Biochemist: An arginine projects from a helix of our target, a response regulator transcription factor from Actinomycetes, and faces the heavy chain of an antibody Fv.

The target sequence is: MTADVQVWIVDDRPAFRRVAAAMISVSAGFTVAGEAASGEDAVELIRTRFGDETGLILMDINMPGIGGIEATRRIRDRHPELAVVLMSTYDTSDLPEEVSQCGAAGYVHKEALTPQLLTRLWRDLSPPTAPFRFRTPPL

The starting Fv is: VH: EVQLQESGAELVRPGTSVKMSCKAAGYTSFNDIIGWVKQRPGHGLEWIGDIILFFGDTNYNEKFKGKATLTADTSSSTAYMQLSSLTSEDSALYYCARYSFGYGIILLYWGQGTLVTVSA VL: DIVMTQSPASLSASVGETVTITCRASENVGNFLTWYQQKQGKSPQLLVYNATNLMEGVPSRFSGSGSGTQFSLKINSLQPEDFGSYYCQHSATDQLTFGTGTKLEIK

A model of the two together, with the target as the first chain:
Amino acid sequence: MTADVQVWIVDDRPAFRRVAAAMISVSAGFTVAGEAASGEDAVELIRTRFGDETGLILMDINMPGIGGIEATRRIRDRHPELAVVLMSTYDTSDLPEEVSQCGAAGYVHKEALTPQLLTRLWRDLSPPTAPFRFRTPPL
Amino acid sequence: EVQLQESGAELVRPGTSVKMSCKAAGYTSFNDIIGWVKQRPGHGLEWIGDIILFFGDTNYNEKFKGKATLTADTSSSTAYMQLSSLTSEDSALYYCARYSFGYGIILLYWGQGTLVTVSA
Amino acid sequence: DIVMTQSPASLSASVGETVTITCRASENVGNFLTWYQQKQGKSPQLLVYNATNLMEGVPSRFSGSGSGTQFSLKINSLQPEDFGSYYCQHSATDQLTFGTGTKLEIK
């Protein structure tokens, strides 16, 4: 009776949230727990809806408002048990320095997101308290 | 690069169905979305719907529900659109396009179009 | 559904003129607005994304502006290769509606 990893999808593009949700739905051991369209909404959603479950947040960097990096800082400050993995379309060589410094556990390129990547990512994030430790290879 | 290869022109009778294809080449993931667009002479572009290639998840413009059916074959990286109960209003050029999730670019790569002519 | 209305529906202009095409959304679409150019006999090509950003390879005489419900595409110093049709499209919802289109013809 192993509970699924609860995944929160945060991205300002409806089409990407739809792809991510579909990918997670076919990934054994993972369930979509919620979605948000902004960093501000993600912070509020986690504050009100996250319980004691095992959780993973897929967080887009480039969103209007506070953005993904600041949202990660706020969420990790209050919920250090939640793993946050940042996402973007940036080449990893071009990532802002803050990506590795905001409390995120890793980074994935959005086009590389697959069930296989999700499984590998989760395996490599254990233990959940380790510093920034996962990124996809460059495309 | 992604290249989209659409099937050839179709001349069909009213009341029948037609199925066209859009083969994606040059990408390594099956999680891309293929969209379909109708263009009648003098009527501009109409978005029909889209399909997530690997998962088969579909999303339709309400106007085209019951008219268009989108499917995919992940082993061949091919999306299909079937149009049913054809009328003269279905005579059009039909494009497929691959979405992009970057900086808001949705329909980045376009096929050459499939011409459908519905004639008695 | 969000309705996208372009104005004008057609436009005649001479080489060297400056033209502006507008796109109005019936609801706020933020900056999730894309412009496409379609030359006669060709597939549409992406011109502007996120309302204001030129696609790589697009000449700087093109510029996009606006947000929310009002958007414009401006073409400075019109060239012969700029004639064709222009379409806006929103991506603020999962219904990716195109604008009504603007045909740009040589005078």
């Amino acid at each position: 009776m192993t509970a699924d990893v609860q995944v929160w999808i945060v991205d300002d593009r409806p089409a990407f949230r739809r792809v991510a949700a579909a990918m997670i739905s076919v990934s054994a051991g993972f369930t979509v727990a919620g979605e948000a369209a902004s960093g501000e909404d993600a912070v509020e959603l986690i504050r009100t809806r996250f319980g004691d479950e095992t959780g993973l947040i897929l967080m887009d960097i480039n969103m209007p408002g506070i953005g993904g990096i600041e949202a990660t800082r706020r969420i990790r400050d209050r919920h250090p048990e939640l793993a946050v993995v940042l996402m973007s379309t940036y080449d990893t060589s071009d990532l802002p320095e803050e990506v590795s410094q905001c409390g995120a556990a890793g980074y994935v390129h959005k086009e590389a997101l697959t069930p296989q990547l999700l499984t590998r990512l989760w395996r490599d994030l254990s233990p959940p308290t380790a510093p920034f430790r996962f990124r996809t290879p460059p495309l | 690069e992604v290249q989209l290869q659409e099937s050839g022109a179709e001349l069909v009778r009213p009341g029948t169905s037609v199925k066209m294809s859009c083969k994606a080449a040059g990408y390594t993931s099956f999680n891309d979305i293929i969209g379909w667009v109708k263009q009648r002479p003098g009527h501009g572009l109409e978005w029909i719907g889209d399909i997530i290639l690997f998962f088969g998840d579909t999303n339709y413009n309400e106007k085209f529900k019951g008219k268009a059916t989108l499917t995919a074959d992940t082993s061949s990286s091919t999306a299909y659109m079937q149009l049913s109960s054809l009328t003269s209003e279905d005579s059009a050029l039909y494009y497929c396009a691959r979405y992009s999730f970057g900086y808001g670019i949705i329909l980045l790569y376009w096929g050459q179009g499939t011409l459908v002519t519905v004639s008695a | 559904d969000i309705v996208m209305t372009q104005s004008p529906a057609s436009l005649s202009a001479s080489v060297g003129e400056t033209v502006t095409i507008t796109c109005r959304a019936s609801e706020n679409v933020g900056n999730f607005l894309t412009w496409y150019q379609q030359k006669q006999g060709k597939s549409p090509q992406l011109l502007v994304y996120n309302a204001t950003n030129l696609m790589e390879g697009v000449p700087s005489r093109f510029s996009g502006s606006g947000s929310g419900t009002q958007f414009s595409l401006k073409i400075n110093s019109l060239q012969p290769e700029d004639f064709g049709s222009y379409y806006c499209q929103h991506s603020a919802t999962d219904q990716l509606t195109f604008g009504t289109g603007t045909k740009l013809e040589i005078k």

Structural biologist: Every structure and outcome here is a computed prediction, not a measurement. Numbering runs sequentially along each chain. Antibody residues are marked heavy or light, and the rest, like that arginine, Arg18, are the target's.

Biochemist: The first round is heavy Y103E, in CDR-H3, where the tyrosine has no stable target contact. What happens?

Structural biologist: Predicted affinity is essentially unchanged. The glutamate hydrogen-bonds to Asn62, perhaps only repaying the cost of shedding water. The tyrosine stays.

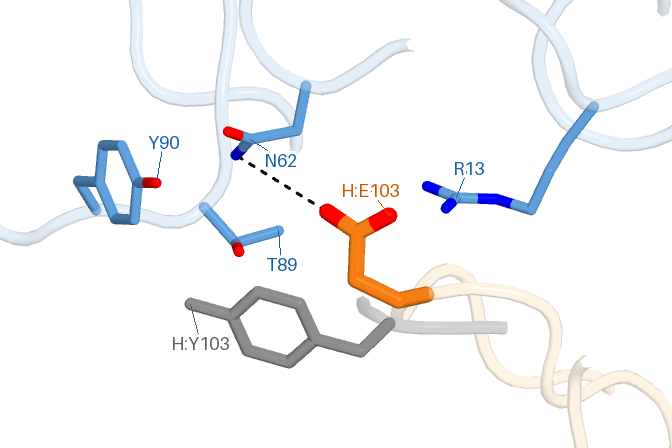
Heavy Y103E near Arg13, Asn62, Thr89 and Tyr90, with the old side chain gray, the new one orange and target residues blue. Each close-up shows one of several predicted models, with close polar atoms joined by dashes; only those that persist from model to model count as bonds in the text.

Biochemist: And heavy Y103L, replacing that same unengaged tyrosine?

Structural biologist: The calculation has no preference. Leucine finds no lasting partner, though heavy Gly102 gains a backbone hydrogen bond to Glu111. This side chain seems to matter little, and tyrosine remains.

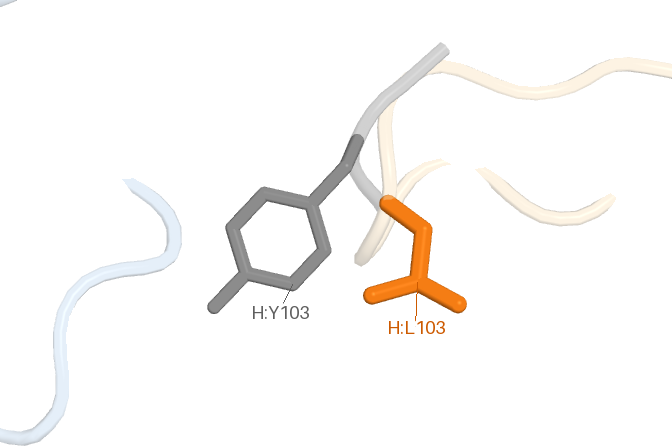
Heavy Y103L, with the old binder overlaid on the new pose and no target residue close enough to draw.

Biochemist: Next, heavy R98Y comes with light T93V. The arginine has no regular target contact, and the threonine grazes Pro14.

Structural biologist: The pair is disfavored by the calculation and dropped. No reliable pose emerges, so contacts cannot explain why, and neither replacement can be blamed individually.

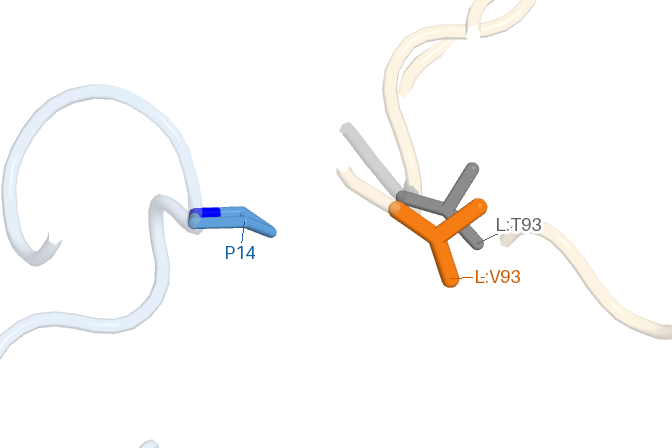
Light T93V beside Pro14.

Biochemist: What about heavy F55L? This CDR-H2 phenylalanine lies against Ala22, Met23 and Val26.

Structural biologist: Predicted affinity is higher, making this the best design so far. Leucine keeps Ala22 and Val26 but lets go of Met23. A smaller, branched side chain may fit this hydrophobic helix surface more comfortably.

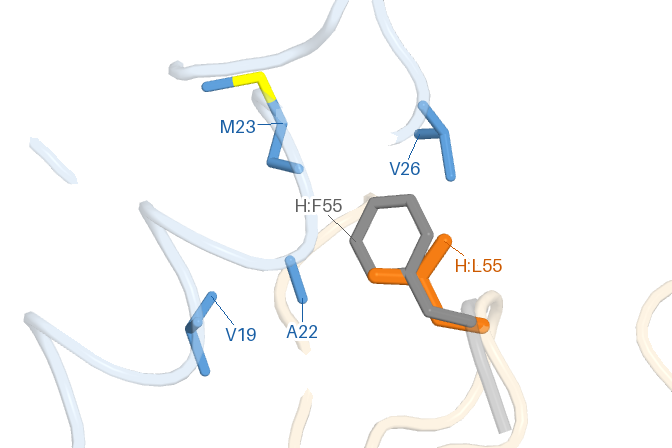
Heavy F55L with Val19, Ala22, Met23 and Val26.

Biochemist: On that background, heavy D50N replaces a CDR-H2 aspartate that forms a salt bridge with Arg18.

Structural biologist: Predicted affinity is lower. Asparagine offers Arg18 only a neutral hydrogen bond, and heavy Asp57 loses its backbone hydrogen bond to that arginine. Heavy Phe101 picks up Glu111, but the missing charge probably matters more. The aspartate stays.

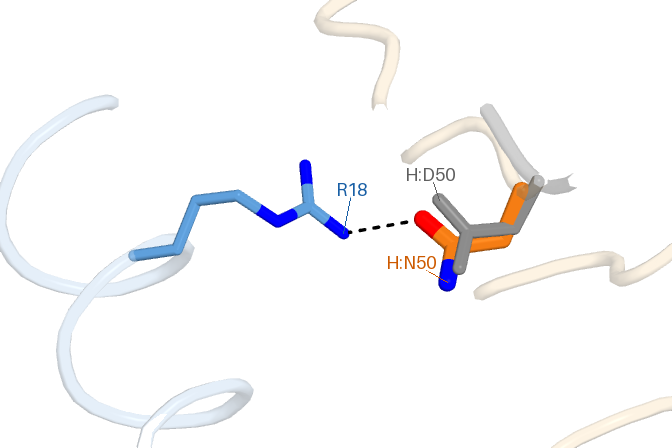
Heavy D50N facing Arg18.

Biochemist: In CDR-H1, heavy Phe30 rests on Met23, Thr114 and Pro115. How does F30Y fare?

Structural biologist: About equally in the calculation. Tyrosine meets the same residues, so the ring apparently does the work and the hydroxyl adds little. Phenylalanine is retained.

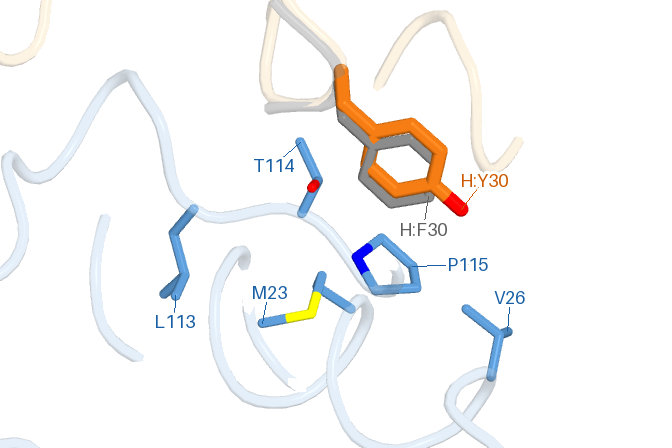
Heavy F30Y with Met23, Val26, Leu113, Thr114 and Pro115.

Biochemist: Light A92F changes a CDR-L3 alanine that just brushes Pro14.

Structural biologist: Predicted affinity holds level, so alanine stays. The ring also only skims Pro14, suggesting that its bulk finds no surface to cover.

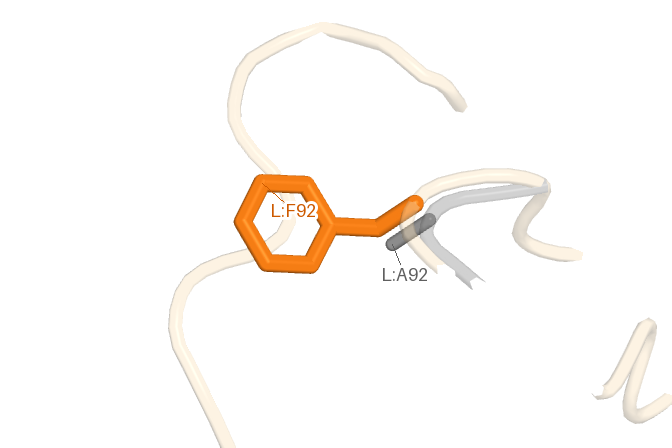
Light A92F, with no target residue near enough to show.

Biochemist: Light Asn50, in CDR-L2, hydrogen-bonds to Arg13 on a target loop. What does N50Y do?

Structural biologist: The calculation disfavors it, and asparagine remains. Tyrosine also hydrogen-bonds to Arg13, so the contacts leave the result unexplained. The ring may be harder to accommodate.

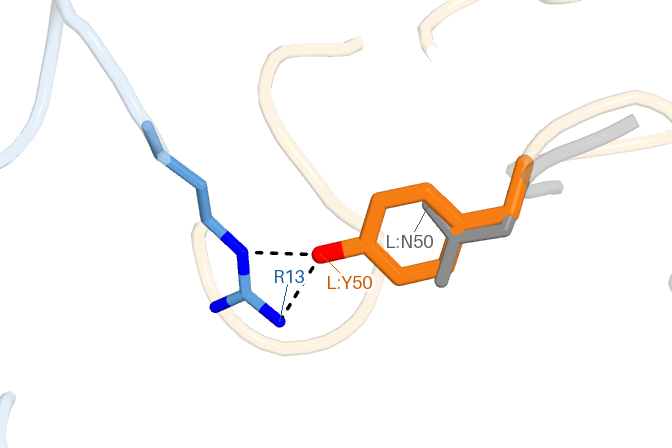
Light N50Y beside Arg13.

Biochemist: Back in CDR-H3, heavy G104V replaces a glycine in slight contact with Arg13.

Structural biologist: That gives lower predicted affinity, so glycine stays. Valine gets no more purchase on Arg13, while heavy Phe101 trades Phe16 for Glu111. A branched residue may distort the loop, drawing that ring away from a hydrophobic partner.

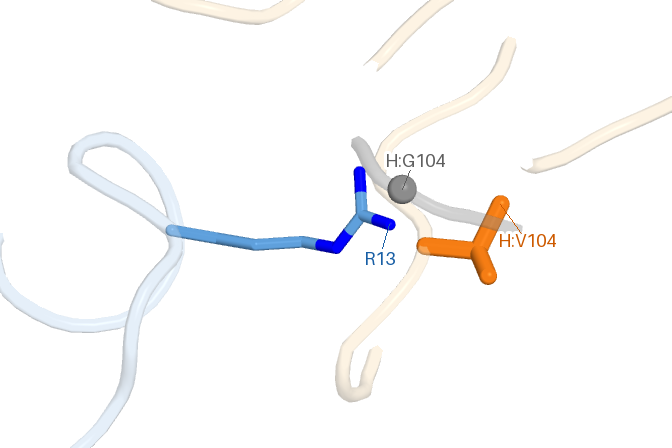
Heavy G104V near Arg13.

Biochemist: Then comes light D94L, in CDR-L3. The aspartate makes only glancing contact with Pro14, Ala15 and Arg18.

Structural biologist: This is favored by the calculation and becomes the best design so far. Leucine settles against those same residues. Proline, alanine and the arginine's aliphatic stem offer a nonpolar surface, which likely suits leucine better than a carboxylate that formed no salt bridge.

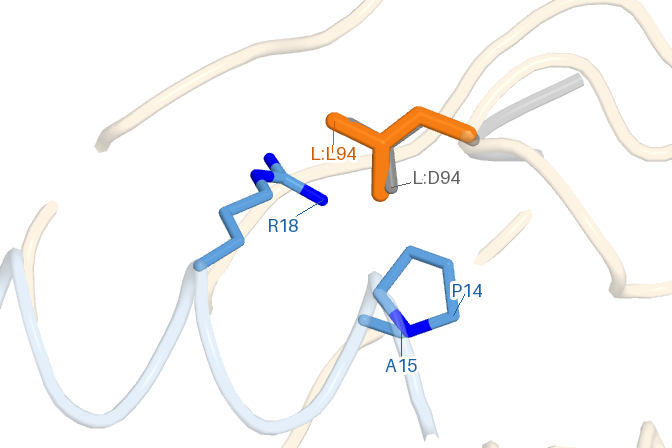
Light D94L with Pro14, Ala15 and Arg18.

Biochemist: Now heavy N31T and light F32M arrive together, each in its chain's first CDR. The asparagine touches Val19 and hydrogen-bonds to the backbone of Lys110 and Leu113. The phenylalanine sits against Asp12 and Arg13.

Structural biologist: Together they yield higher predicted affinity, and both are carried forward. Threonine keeps Val19 but gives up those hydrogen bonds. Methionine keeps Asp12 and Arg13, and neighboring light Asn31 gains a hydrogen bond to Arg13. Methionine's flexibility might allow that, but the credit cannot be divided between the replacements.

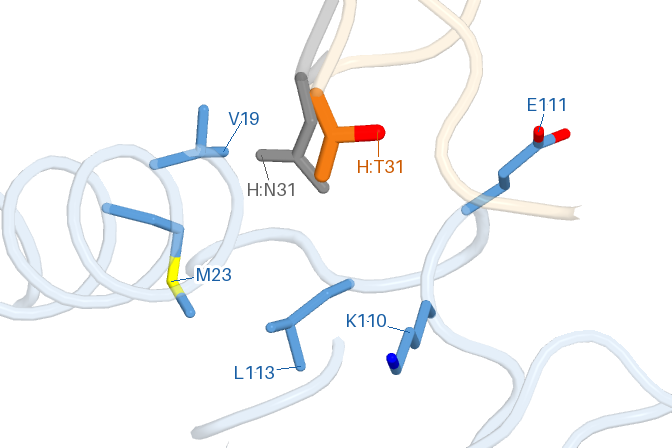
Heavy N31T with Val19, Met23, Lys110, Glu111 and Leu113.

Biochemist: Heavy Asp57, in CDR-H2, holds Arg18 through a salt bridge and a backbone hydrogen bond. What about D57N?

Structural biologist: Predicted affinity is much the same, and aspartate stays. The salt bridge goes while the backbone bond survives. This charge appears dispensable, at least with heavy Asp50 present.

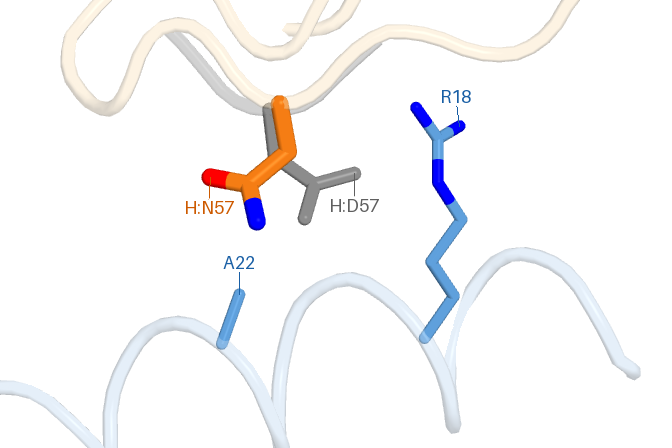
Heavy D57N near Arg18 and Ala22.

Biochemist: In the same loop, heavy Ile52 nestles against Arg18 and Val19. How does I52F compare?

Structural biologist: Predicted affinity is far lower, and the replacement is discarded. The ring additionally reaches Ala22, heavy Thr31 meets Met23, and heavy Gly102 bonds through its backbone to Glu111. However, heavy Phe30 loses Thr114, and heavy Asp57 loses its backbone bond to Arg18. The extra bulk seems to shift the surrounding interface.

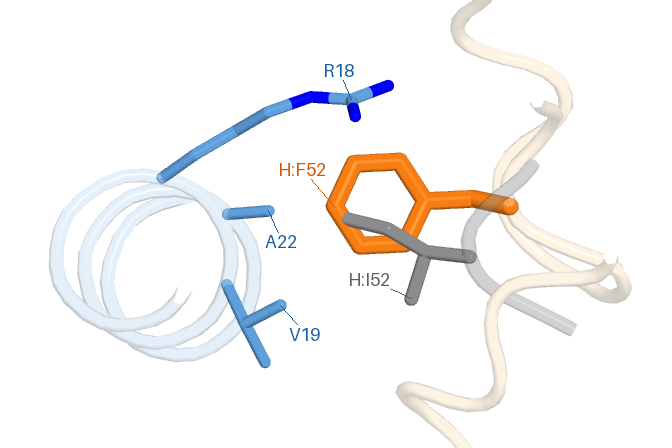
Heavy I52F with Arg18, Val19 and Ala22.

Biochemist: And heavy I52S, replacing that same isoleucine against Arg18 and Val19?

Structural biologist: Serine is disfavored by the calculation, though less severely. It scarcely reaches either residue, probably leaving a gap. Isoleucine stays, apparently the best fit of those tried.

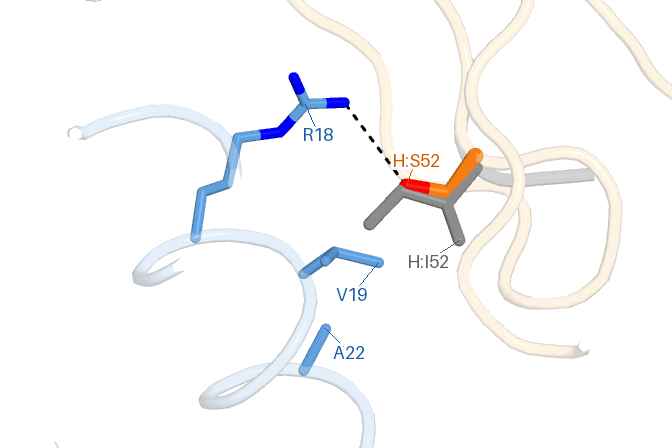
Heavy I52S with Arg18, Val19 and Ala22.

Biochemist: Heavy T28I changes a CDR-H1 threonine with no persistent target contact.

Structural biologist: Predicted affinity hardly moves, so threonine remains. Isoleucine makes no lasting contact either, presumably having nothing within reach.

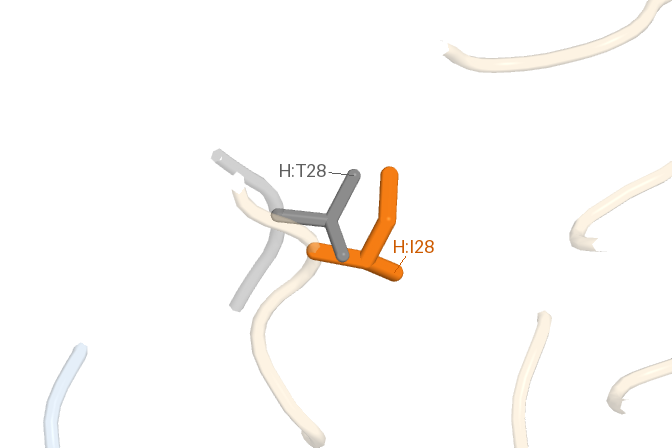
Heavy T28I, with no target residue close enough to appear.

Biochemist: Which design comes out best overall?

Structural biologist: The one carrying heavy N31T and F55L with light F32M and D94L. Its predicted affinity is far higher than the starting design's, and its interface is modelled with confidence.

Its sequence is: VH: EVQLQESGAELVRPGTSVKMSCKAAGYTSFTDIIGWVKQRPGHGLEWIGDIILFLGDTNYNEKFKGKATLTADTSSSTAYMQLSSLTSEDSALYYCARYSFGYGIILLYWGQGTLVTVSA VL: DIVMTQSPASLSASVGETVTITCRASENVGNMLTWYQQKQGKSPQLLVYNATNLMEGVPSRFSGSGSGTQFSLKINSLQPEDFGSYYCQHSATLQLTFGTGTKLEIK

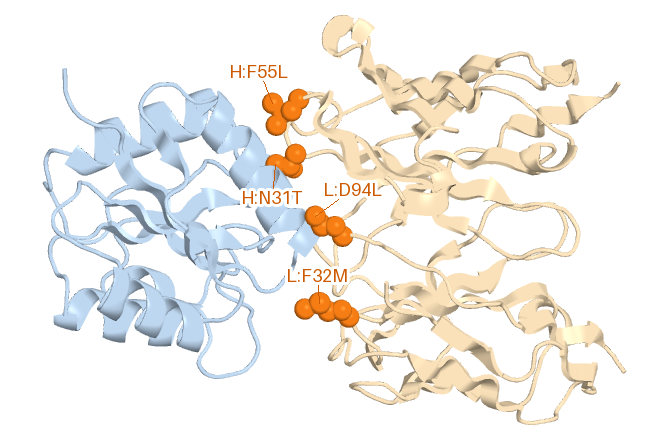
The final complex, with the target pale blue, the binder pale orange and side chains that differ from the start as orange spheres.

Biochemist: So what does this target want from a binder?

Structural biologist: The predictions favor well-fitted nonpolar side chains along the helix bearing Arg18: isoleucine at heavy 52, leucine at heavy 55 and leucine at light 94. Heavy Thr31, Ile33 and Phe101 also cover Val19, and either phenylalanine or tyrosine serves at heavy 30. For Arg18 itself, they favor a negative charge at heavy 50, while the charge at heavy 57 looks optional.

Arg13 is held by hydrogen bonds from light Asn31, light Asn50 and the backbone of heavy Gly104, with light Met32 alongside. Heavy Thr31 and light Met32 are supported only as a pair.

The predictions argue against neutralizing heavy 50, putting phenylalanine or serine at heavy 52, tyrosine at light 50 or valine at heavy 104, and combining heavy R98Y with light T93V. They show little to gain from the replacements tried at heavy 28, heavy 103 and light 92, where the starting side chains hardly meet the target.